A walk through nanobody variants against a UPF0225 protein

The target is the UPF0225 protein SAMN05660443_0584 from Gammaproteobacteria.

Target sequence: MVTQPNHFCPCSSNKDYGLCCQPLHEGEAARTPEQLMRSRYTAYVLQLSDYLLATWHPDTRPEQLDLSSSPDWQGLDIVSYSQQGTQGRVHFKAWYQGGKGPECIEEESRFIKQKGRWYYLNGLIR

Starting nanobody, numbered sequentially along its chain: QVQLVETGGGLVQPGGSLRLSCTASGFPFKLFYMNWVRQAPGKGLEWLSRIGNGGSSTKYADSVKGRFTISRDNAKNTLYLQMNSLQPDDTAVYFCARPTEPFFVSSTDLASWGQGTQVTVSS

Every structure and binding outcome here comes from computation, and none has been measured.

In the first step, predicted affinity following p.Phe104Lys/p.Val105Ala falls far below that of the starting design, our initial baseline. In the binder's CDR3 loop, Phe104 rests against target Trp56, Pro62 and Leu65, while Val105 touches target Gln64 and Asp66 and shares a backbone hydrogen bond with Gln64. The variant cannot be placed reliably on the target. Putting a charge beside a nonpolar patch and shortening the neighboring side chain could each contribute.

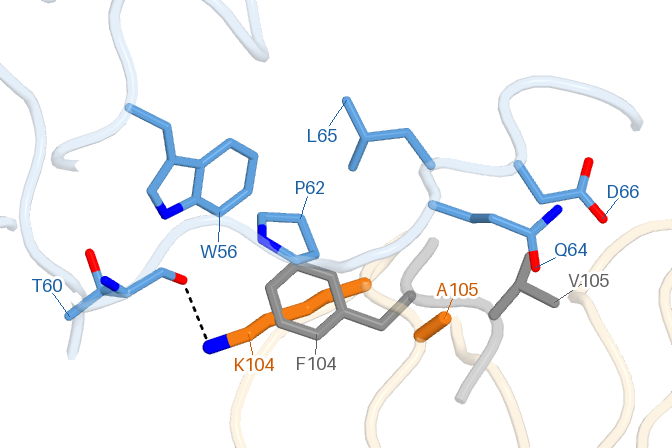
The site of p.Phe104Lys/p.Val105Ala, with old side chains in gray, new ones in orange and target residues, including Trp56, Pro62 and Gln64, in blue. These views use one predicted model apiece and draw its polar contacts as dashes; a bond that most other predictions lack is treated as absent in the text.

The p.Ser57Asp/p.Glu101Ile variant's computed affinity decreases sharply. Binder Ser57, in CDR2, has no lasting contact, but Glu101 in CDR3 lies against target Trp56 and Tyr120 and hydrogen bonds to the tyrosine. Isoleucine would avoid the like charge of nearby target Glu107, yet its side chain cannot make that bond. With no dependable model of this complex, the cause remains uncertain.

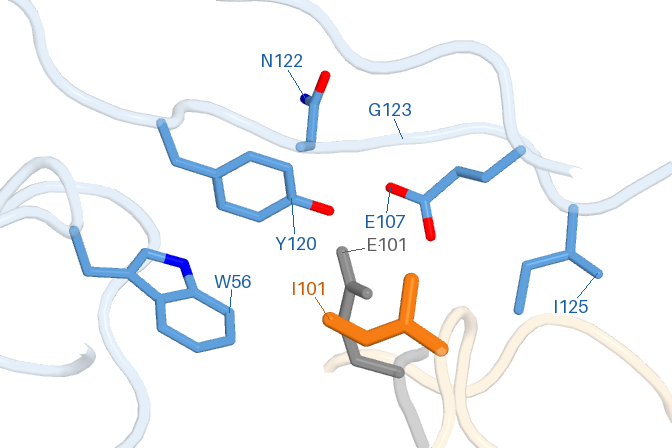
The p.Glu101Ile site with target Trp56, Glu107 and Tyr120.

Carrying p.Tyr33Phe/p.Phe104Val, the binder is predicted to hold the target far more strongly, and this variant becomes the baseline. In CDR1, Phe33 still leans on target Asp66 but gives up the tyrosine's hydrogen bond. In CDR3, Val104 keeps target Pro62 and lets go of Trp56 and Leu65. Elsewhere, binder Lys30 gains a salt bridge to target Glu103. The local losses do not explain the improvement. The binder may settle better overall, but neither mutation can be credited alone.

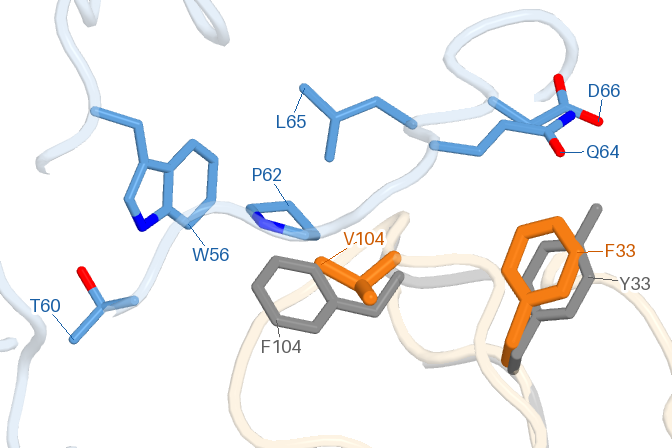
A view of p.Tyr33Phe/p.Phe104Val beside target Trp56, Pro62, Leu65 and Asp66.

In the modelling, p.Gly52Lys appears to be about neutral, so the baseline stays. This CDR2 glycine has no persistent partner, whereas lysine reaches out to form a salt bridge with target Asp66 and a hydrogen bond with Ser68. The cost of immobilizing a flexible side chain and stripping away its water may offset those gains.

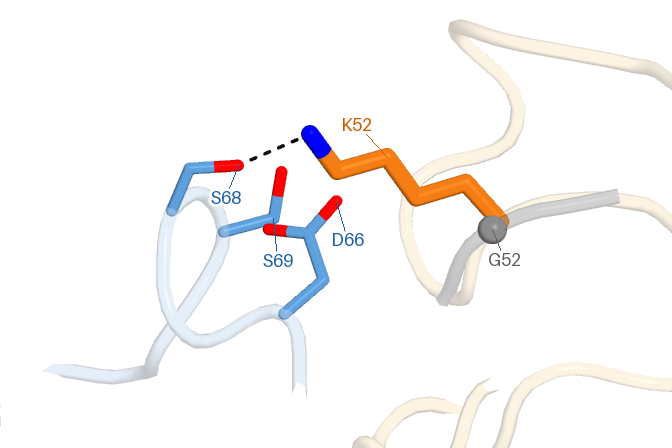
The p.Gly52Lys site with target Asp66, Ser68 and Ser69.

On this prediction, p.Phe33Lys/p.Phe103His would make binding much weaker. Binder Phe103, in CDR3, nestles among target Tyr44, Leu67, Ser70, Pro71 and Trp73, and its backbone bonds to that of Asp66. The smaller, more polar histidine keeps the bond but loses Pro71 and Trp73. Binder Lys33 adds a salt bridge and a hydrogen bond to target Asp66, while binder Asn53 loses its bond to the target Ser69 backbone and binder Val105 comes off Asp66. The new charge pair apparently cannot make up for these losses.

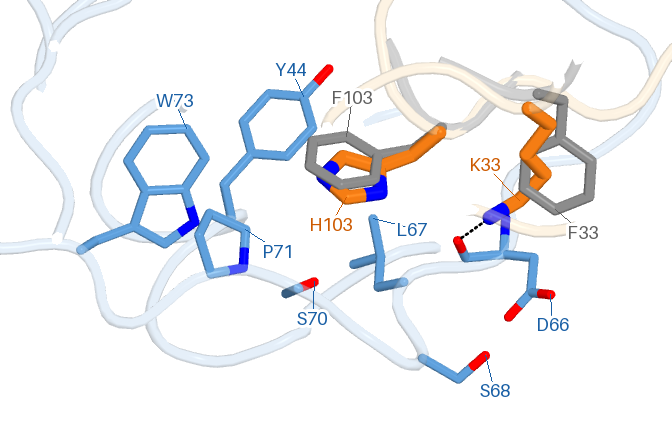
A view of p.Phe33Lys/p.Phe103His with target Tyr44, Asp66, Pro71 and Trp73.

Predicted affinity following p.Gly52Lys/p.Gly54Asp increases relative to the baseline, and both mutations are carried forward. Binder Lys52 again engages target Asp66 and Ser68, and binder Pro102 again picks up target Ile105, as it does with the lysine alone. Also in CDR2, Asp54 presses against target Ser69 and hydrogen bonds to it, where glycine only grazes it. Since Lys52 alone is about neutral, the benefit probably comes from the aspartate, by itself or in cooperation with the lysine.

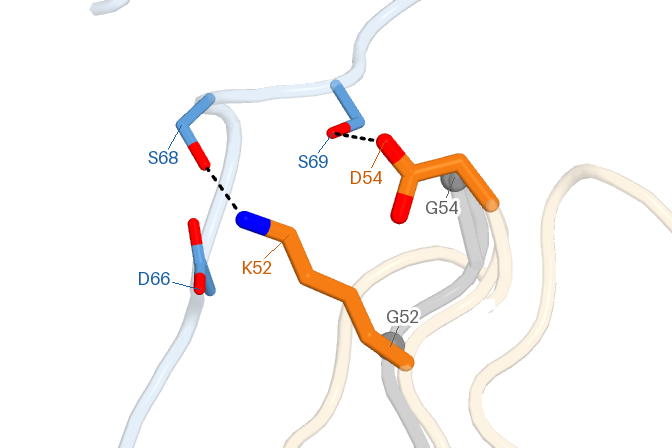
The p.Gly52Lys/p.Gly54Asp pair beside target Asp66, Ser68 and Ser69.

The p.Arg98Met/p.Phe103Tyr variant's modelled affinity decreases. At the start of CDR3, methionine loses the arginine's faint touch on target Ile125. Binder Tyr103 retains all the phenylalanine's partners, so the contacts explain little. Its hydroxyl may be unwelcome in largely nonpolar surroundings, or Arg98 may help support the binder's loop.

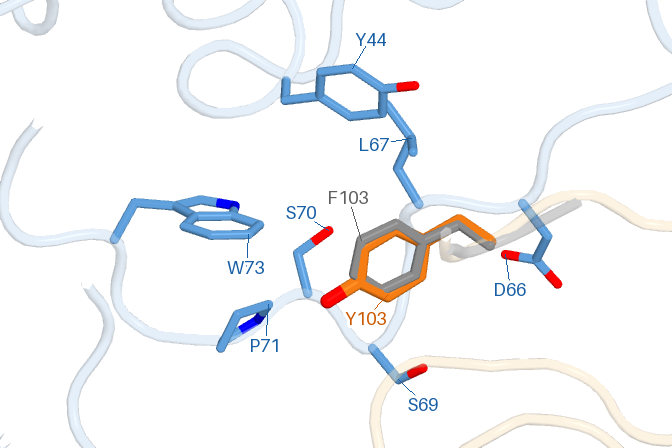
The p.Phe103Tyr site among target Tyr44, Leu67, Pro71 and Trp73.

With p.Glu101Asp, the binder forms an interaction expected to be far weaker than the baseline's. Aspartate still meets target Trp56 and Tyr120, keeps the hydrogen bond to Tyr120 and is no longer close to target Glu107. However, binder Asn53 loses its bond to the target Ser69 backbone. This single mutation suggests that reach matters: a shorter acid may hold the same partners only by straining the fit elsewhere.

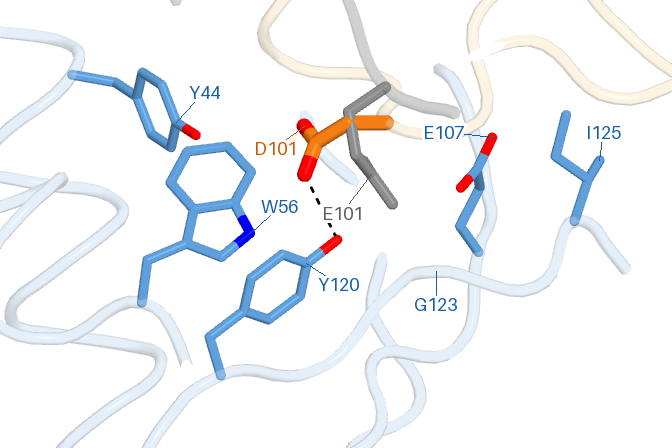
A view of p.Glu101Asp with target Trp56, Glu107 and Tyr120.

By computation, p.Phe32Arg/p.Val105Lys appears to compromise binding severely. In the baseline, Phe32 of CDR1 sits against target Ile125, and binder Val105 lies along target Gln64 and Asp66. No trustworthy arrangement emerges for the variant, so its contacts are unknown. Both mutations put long, charged side chains in place of nonpolar ones, which plausibly spoils close packing.

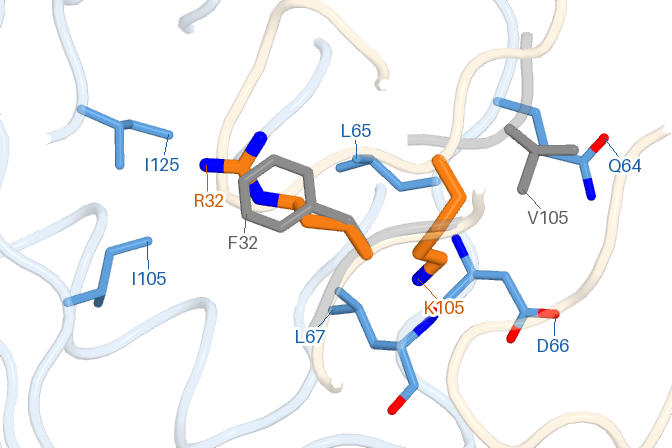
The p.Phe32Arg/p.Val105Lys variant laid onto the baseline's pose, with target Gln64, Asp66, Ile105 and Ile125.

The next prediction is that p.Asp54Ile/p.Glu101Tyr would make binding weaker. Binder Ile54 stays against target Ser69, and binder Tyr101 against target Trp56 and Tyr120, but each position loses its hydrogen bond. Binder Pro28 gains target Ile125, while binder Pro102 and Phe103 part from target Ile105 and Tyr44, respectively. Filling the space seems a poor substitute for well-placed polar groups.

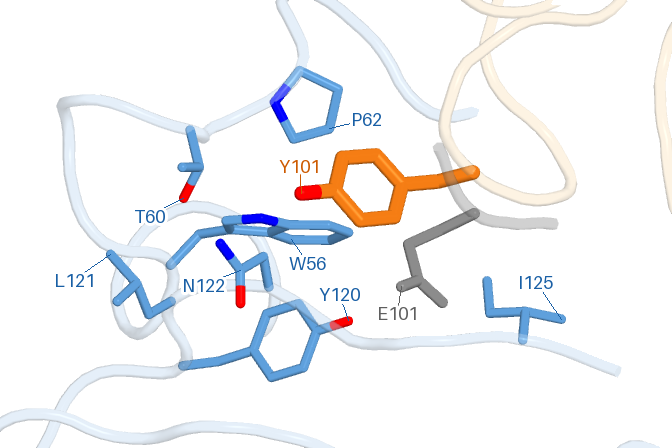
The p.Glu101Tyr site near target Trp56, Pro62 and Tyr120.

Computed affinity following p.Phe32Ile/p.Val104Ile drops steeply from the baseline. Binder Ile104 adds target Trp56 to the existing Pro62 contact, but binder Ile32 scarcely reaches target Ile125. The hydrogen bond to target Ser69 from binder Asp54 gives way to one from Asn53, and binder Pro102 and Phe103 lose target Ile105 and Pro71, respectively. Either losing the ring at 32 or adding bulk at 104 could unsettle the fit.

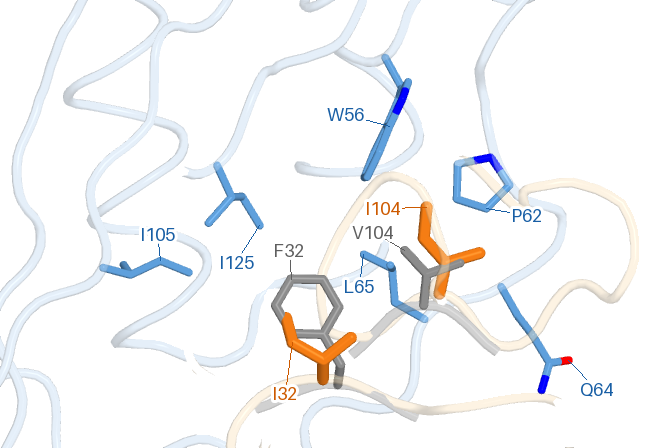
A view of p.Phe32Ile/p.Val104Ile with target Trp56, Pro62, Ile105 and Ile125.

The p.Glu101Ile/p.Phe103His variant's predicted affinity is greatly reduced, and its position on the target is unresolved. The binder gives up both the acid that bonds to target Tyr120 and the phenyl ring that reaches target Pro71 and Trp73. Each mutation also features in an earlier unfavorable pair, which casts suspicion on both without isolating either.

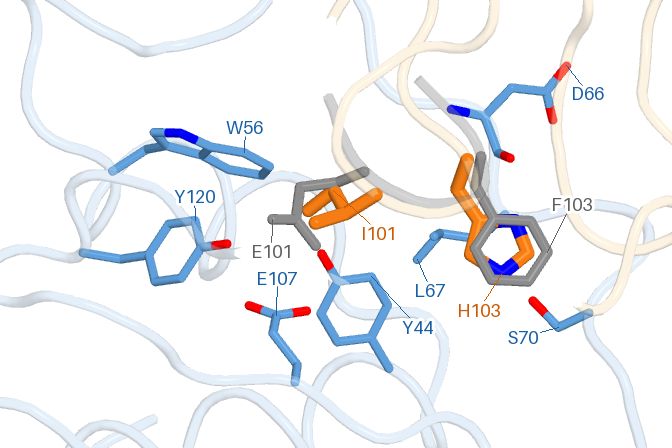
The p.Glu101Ile/p.Phe103His pair with target Tyr44, Trp56, Leu67 and Tyr120.

Carrying p.Phe103Met/p.Asp109Phe, the binder makes a much weaker modelled interaction than the baseline does. Met103 preserves the backbone bond to target Asp66 and lies along target Leu67, Ser69 and Ser70, but misses Tyr44, Pro71 and Trp73. Farther along CDR3, Asp109 only skims target Arg61 and Pro62, and its replacement skims just Arg61. A flexible chain may fill the site at 103 less well than a flat ring, though the change at 109 could also contribute.

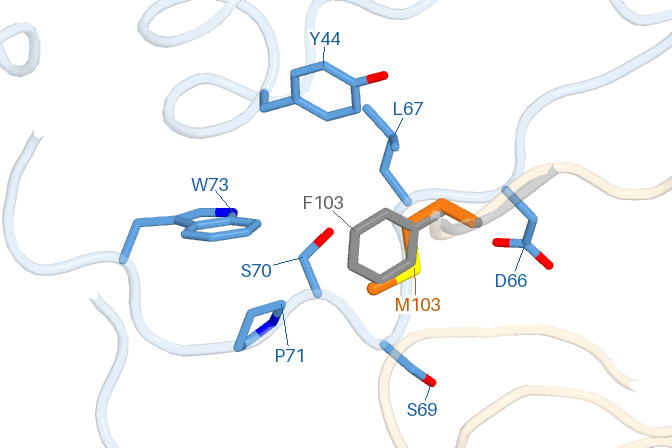
The p.Phe103Met site among target Tyr44, Leu67, Ser70 and Trp73.

In the calculations, p.Glu101Ser/p.Val105Tyr appears to weaken binding greatly. Binder Ser101 still touches target Trp56 but loses both packing and hydrogen bonding with Tyr120. Binder Tyr105 keeps its hold on target Gln64 but not Asp66. The result fits a need for reach at 101 and compactness at 105, without separating the two.

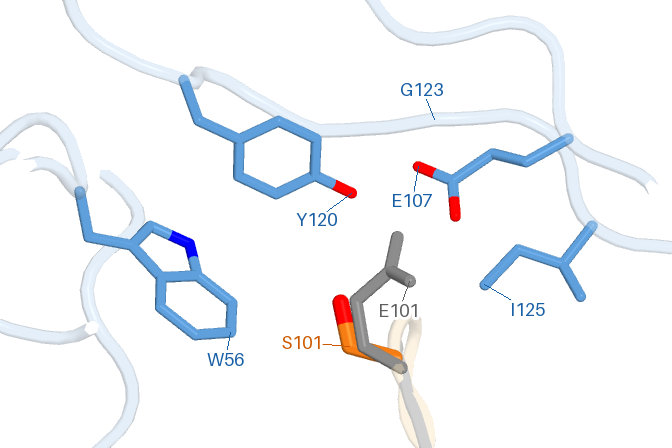
A view of p.Glu101Ser with target Trp56, Glu107 and Tyr120.

As modelled, p.Pro28Gln/p.Val105Trp would make binding far weaker. In CDR1, Pro28 rests on target Ile105, whereas glutamine merely brushes target Cys104. Binder Trp105 loses the valine's packing, and its backbone bond moves from target Gln64 to Asp66. Binder Asn53 and Asp54 lose their bonds to target Ser69, and binder Glu101 leaves target Trp56. The bulky indole may push CDR3 out of alignment, although losing the rigid proline could matter too.

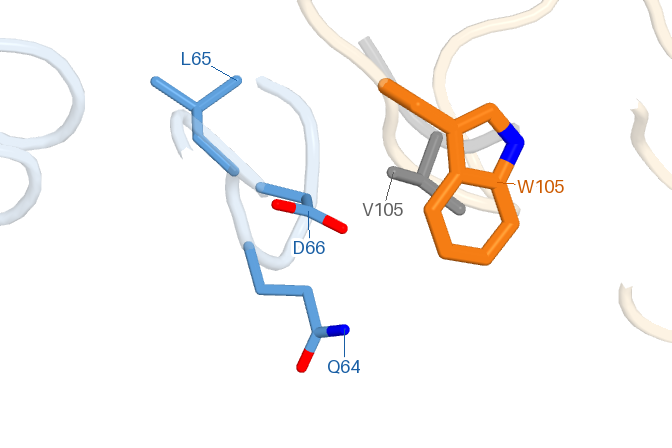
The p.Val105Trp site alongside target Gln64, Leu65 and Asp66.

Expected affinity following p.Leu110Phe rises above the baseline, and the mutation is kept. Neither leucine nor phenylalanine at this CDR3 position makes sustained contact with the target, so contacts do not explain the gain. One possibility is that the ring supports the loop from within the nanobody.

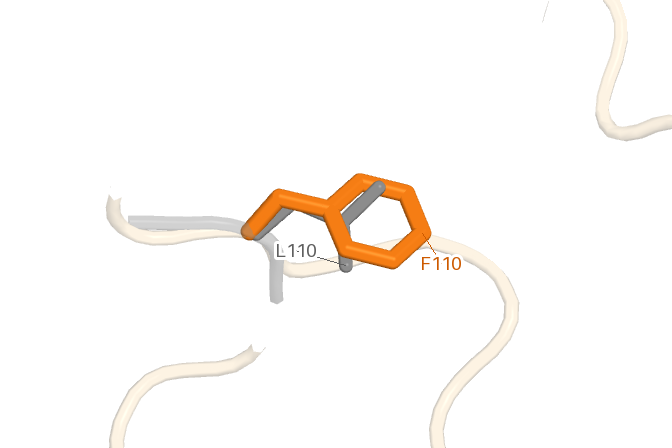
The p.Leu110Phe site, with no target residue close enough to be drawn.

The p.Pro28Tyr/p.Leu31Gln variant's computed affinity falls a long way. Binder Tyr28 spreads over target Cys104, Ile105 and Ile125 and hydrogen bonds to the Cys104 backbone. Also in CDR1, Gln31 keeps the leucine's contacts with target Pro71 and Ile105 but loses Tyr96. The binder shifts, its Pro102 moving from target Ile105 to Ile125 and its Asp54 losing the bond to target Ser69. That displacement, or a polar amide on a nonpolar patch, may outweigh the tyrosine's new contacts.

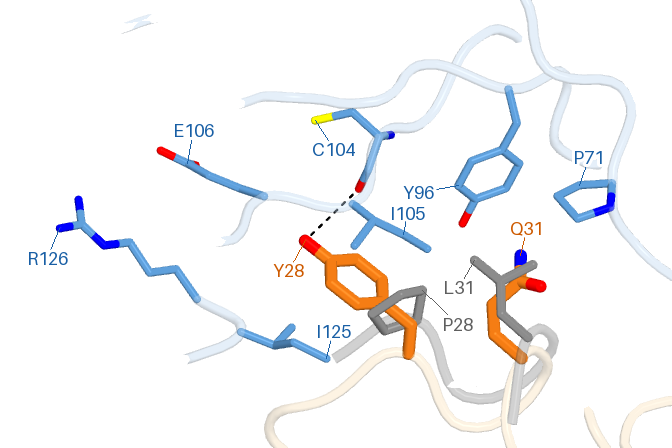
A view of p.Pro28Tyr/p.Leu31Gln with target Pro71, Tyr96, Cys104, Ile105 and Ile125.

With p.Lys30Ile, the binder's predicted interaction roughly matches that of the baseline, which is retained. Isoleucine at this CDR1 position stays against target Tyr96 but cannot form the salt bridge to target Glu103. Binder Pro28 also comes to rest on Tyr96. Either the added packing compensates, or the salt bridge contributes little.

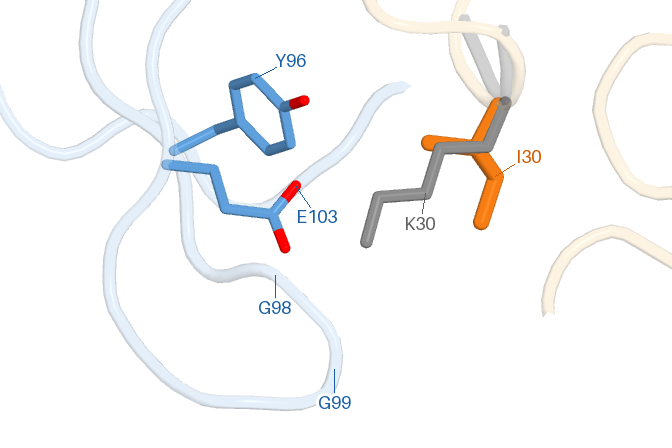
The p.Lys30Ile site beside target Tyr96 and Glu103.

The best design in the series carries p.Tyr33Phe/p.Gly52Lys/p.Gly54Asp/p.Phe104Val/p.Leu110Phe. It is predicted to bind far better than the start, and its interface is modelled with confidence.

Final sequence: QVQLVETGGGLVQPGGSLRLSCTASGFPFKLFFMNWVRQAPGKGLEWLSRIKNDGSSTKYADSVKGRFTISRDNAKNTLYLQMNSLQPDDTAVYFCARPTEPFVVSSTDFASWGQGTQVTVSS

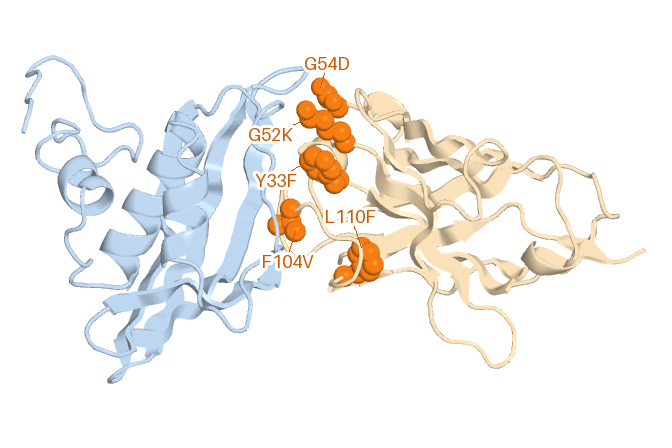
The whole final complex, with the target in pale blue, the binder in pale orange and the side chains that differ from the start as orange spheres.

Against this target, the predictions favor a CDR3 that pairs its backbone with target Gln64 and Asp66 and presents closely fitted side chains. They prefer binder Phe103 among target Tyr44, Leu67, Pro71 and Trp73, and binder Glu101 reaching target Trp56 and Tyr120, despite the nearby like charge. Compact valines suit binder positions 104 and 105, and phenylalanine is favored at 110 without a direct contact.

In CDR1, the favored design sets nonpolar Pro28, Leu31 and Phe32 against the target surface formed by Pro71, Tyr96, Ile105 and Ile125. Binder Phe33 lies on target Asp66, and binder position 30 accepts lysine or isoleucine. In CDR2, the predictions favor polar Lys52, Asn53 and Asp54 together, facing target Asp66, Ser68 and Ser69.

The predictions argue against shortening binder Glu101. Less directly, because the mutations come in pairs, they argue against removing its acid group, replacing Phe103, putting bulk or charge at 104 or 105, and disturbing Pro28, Leu31 or Phe32. A new local contact tends to be favored only when the rest of this interface stays in place.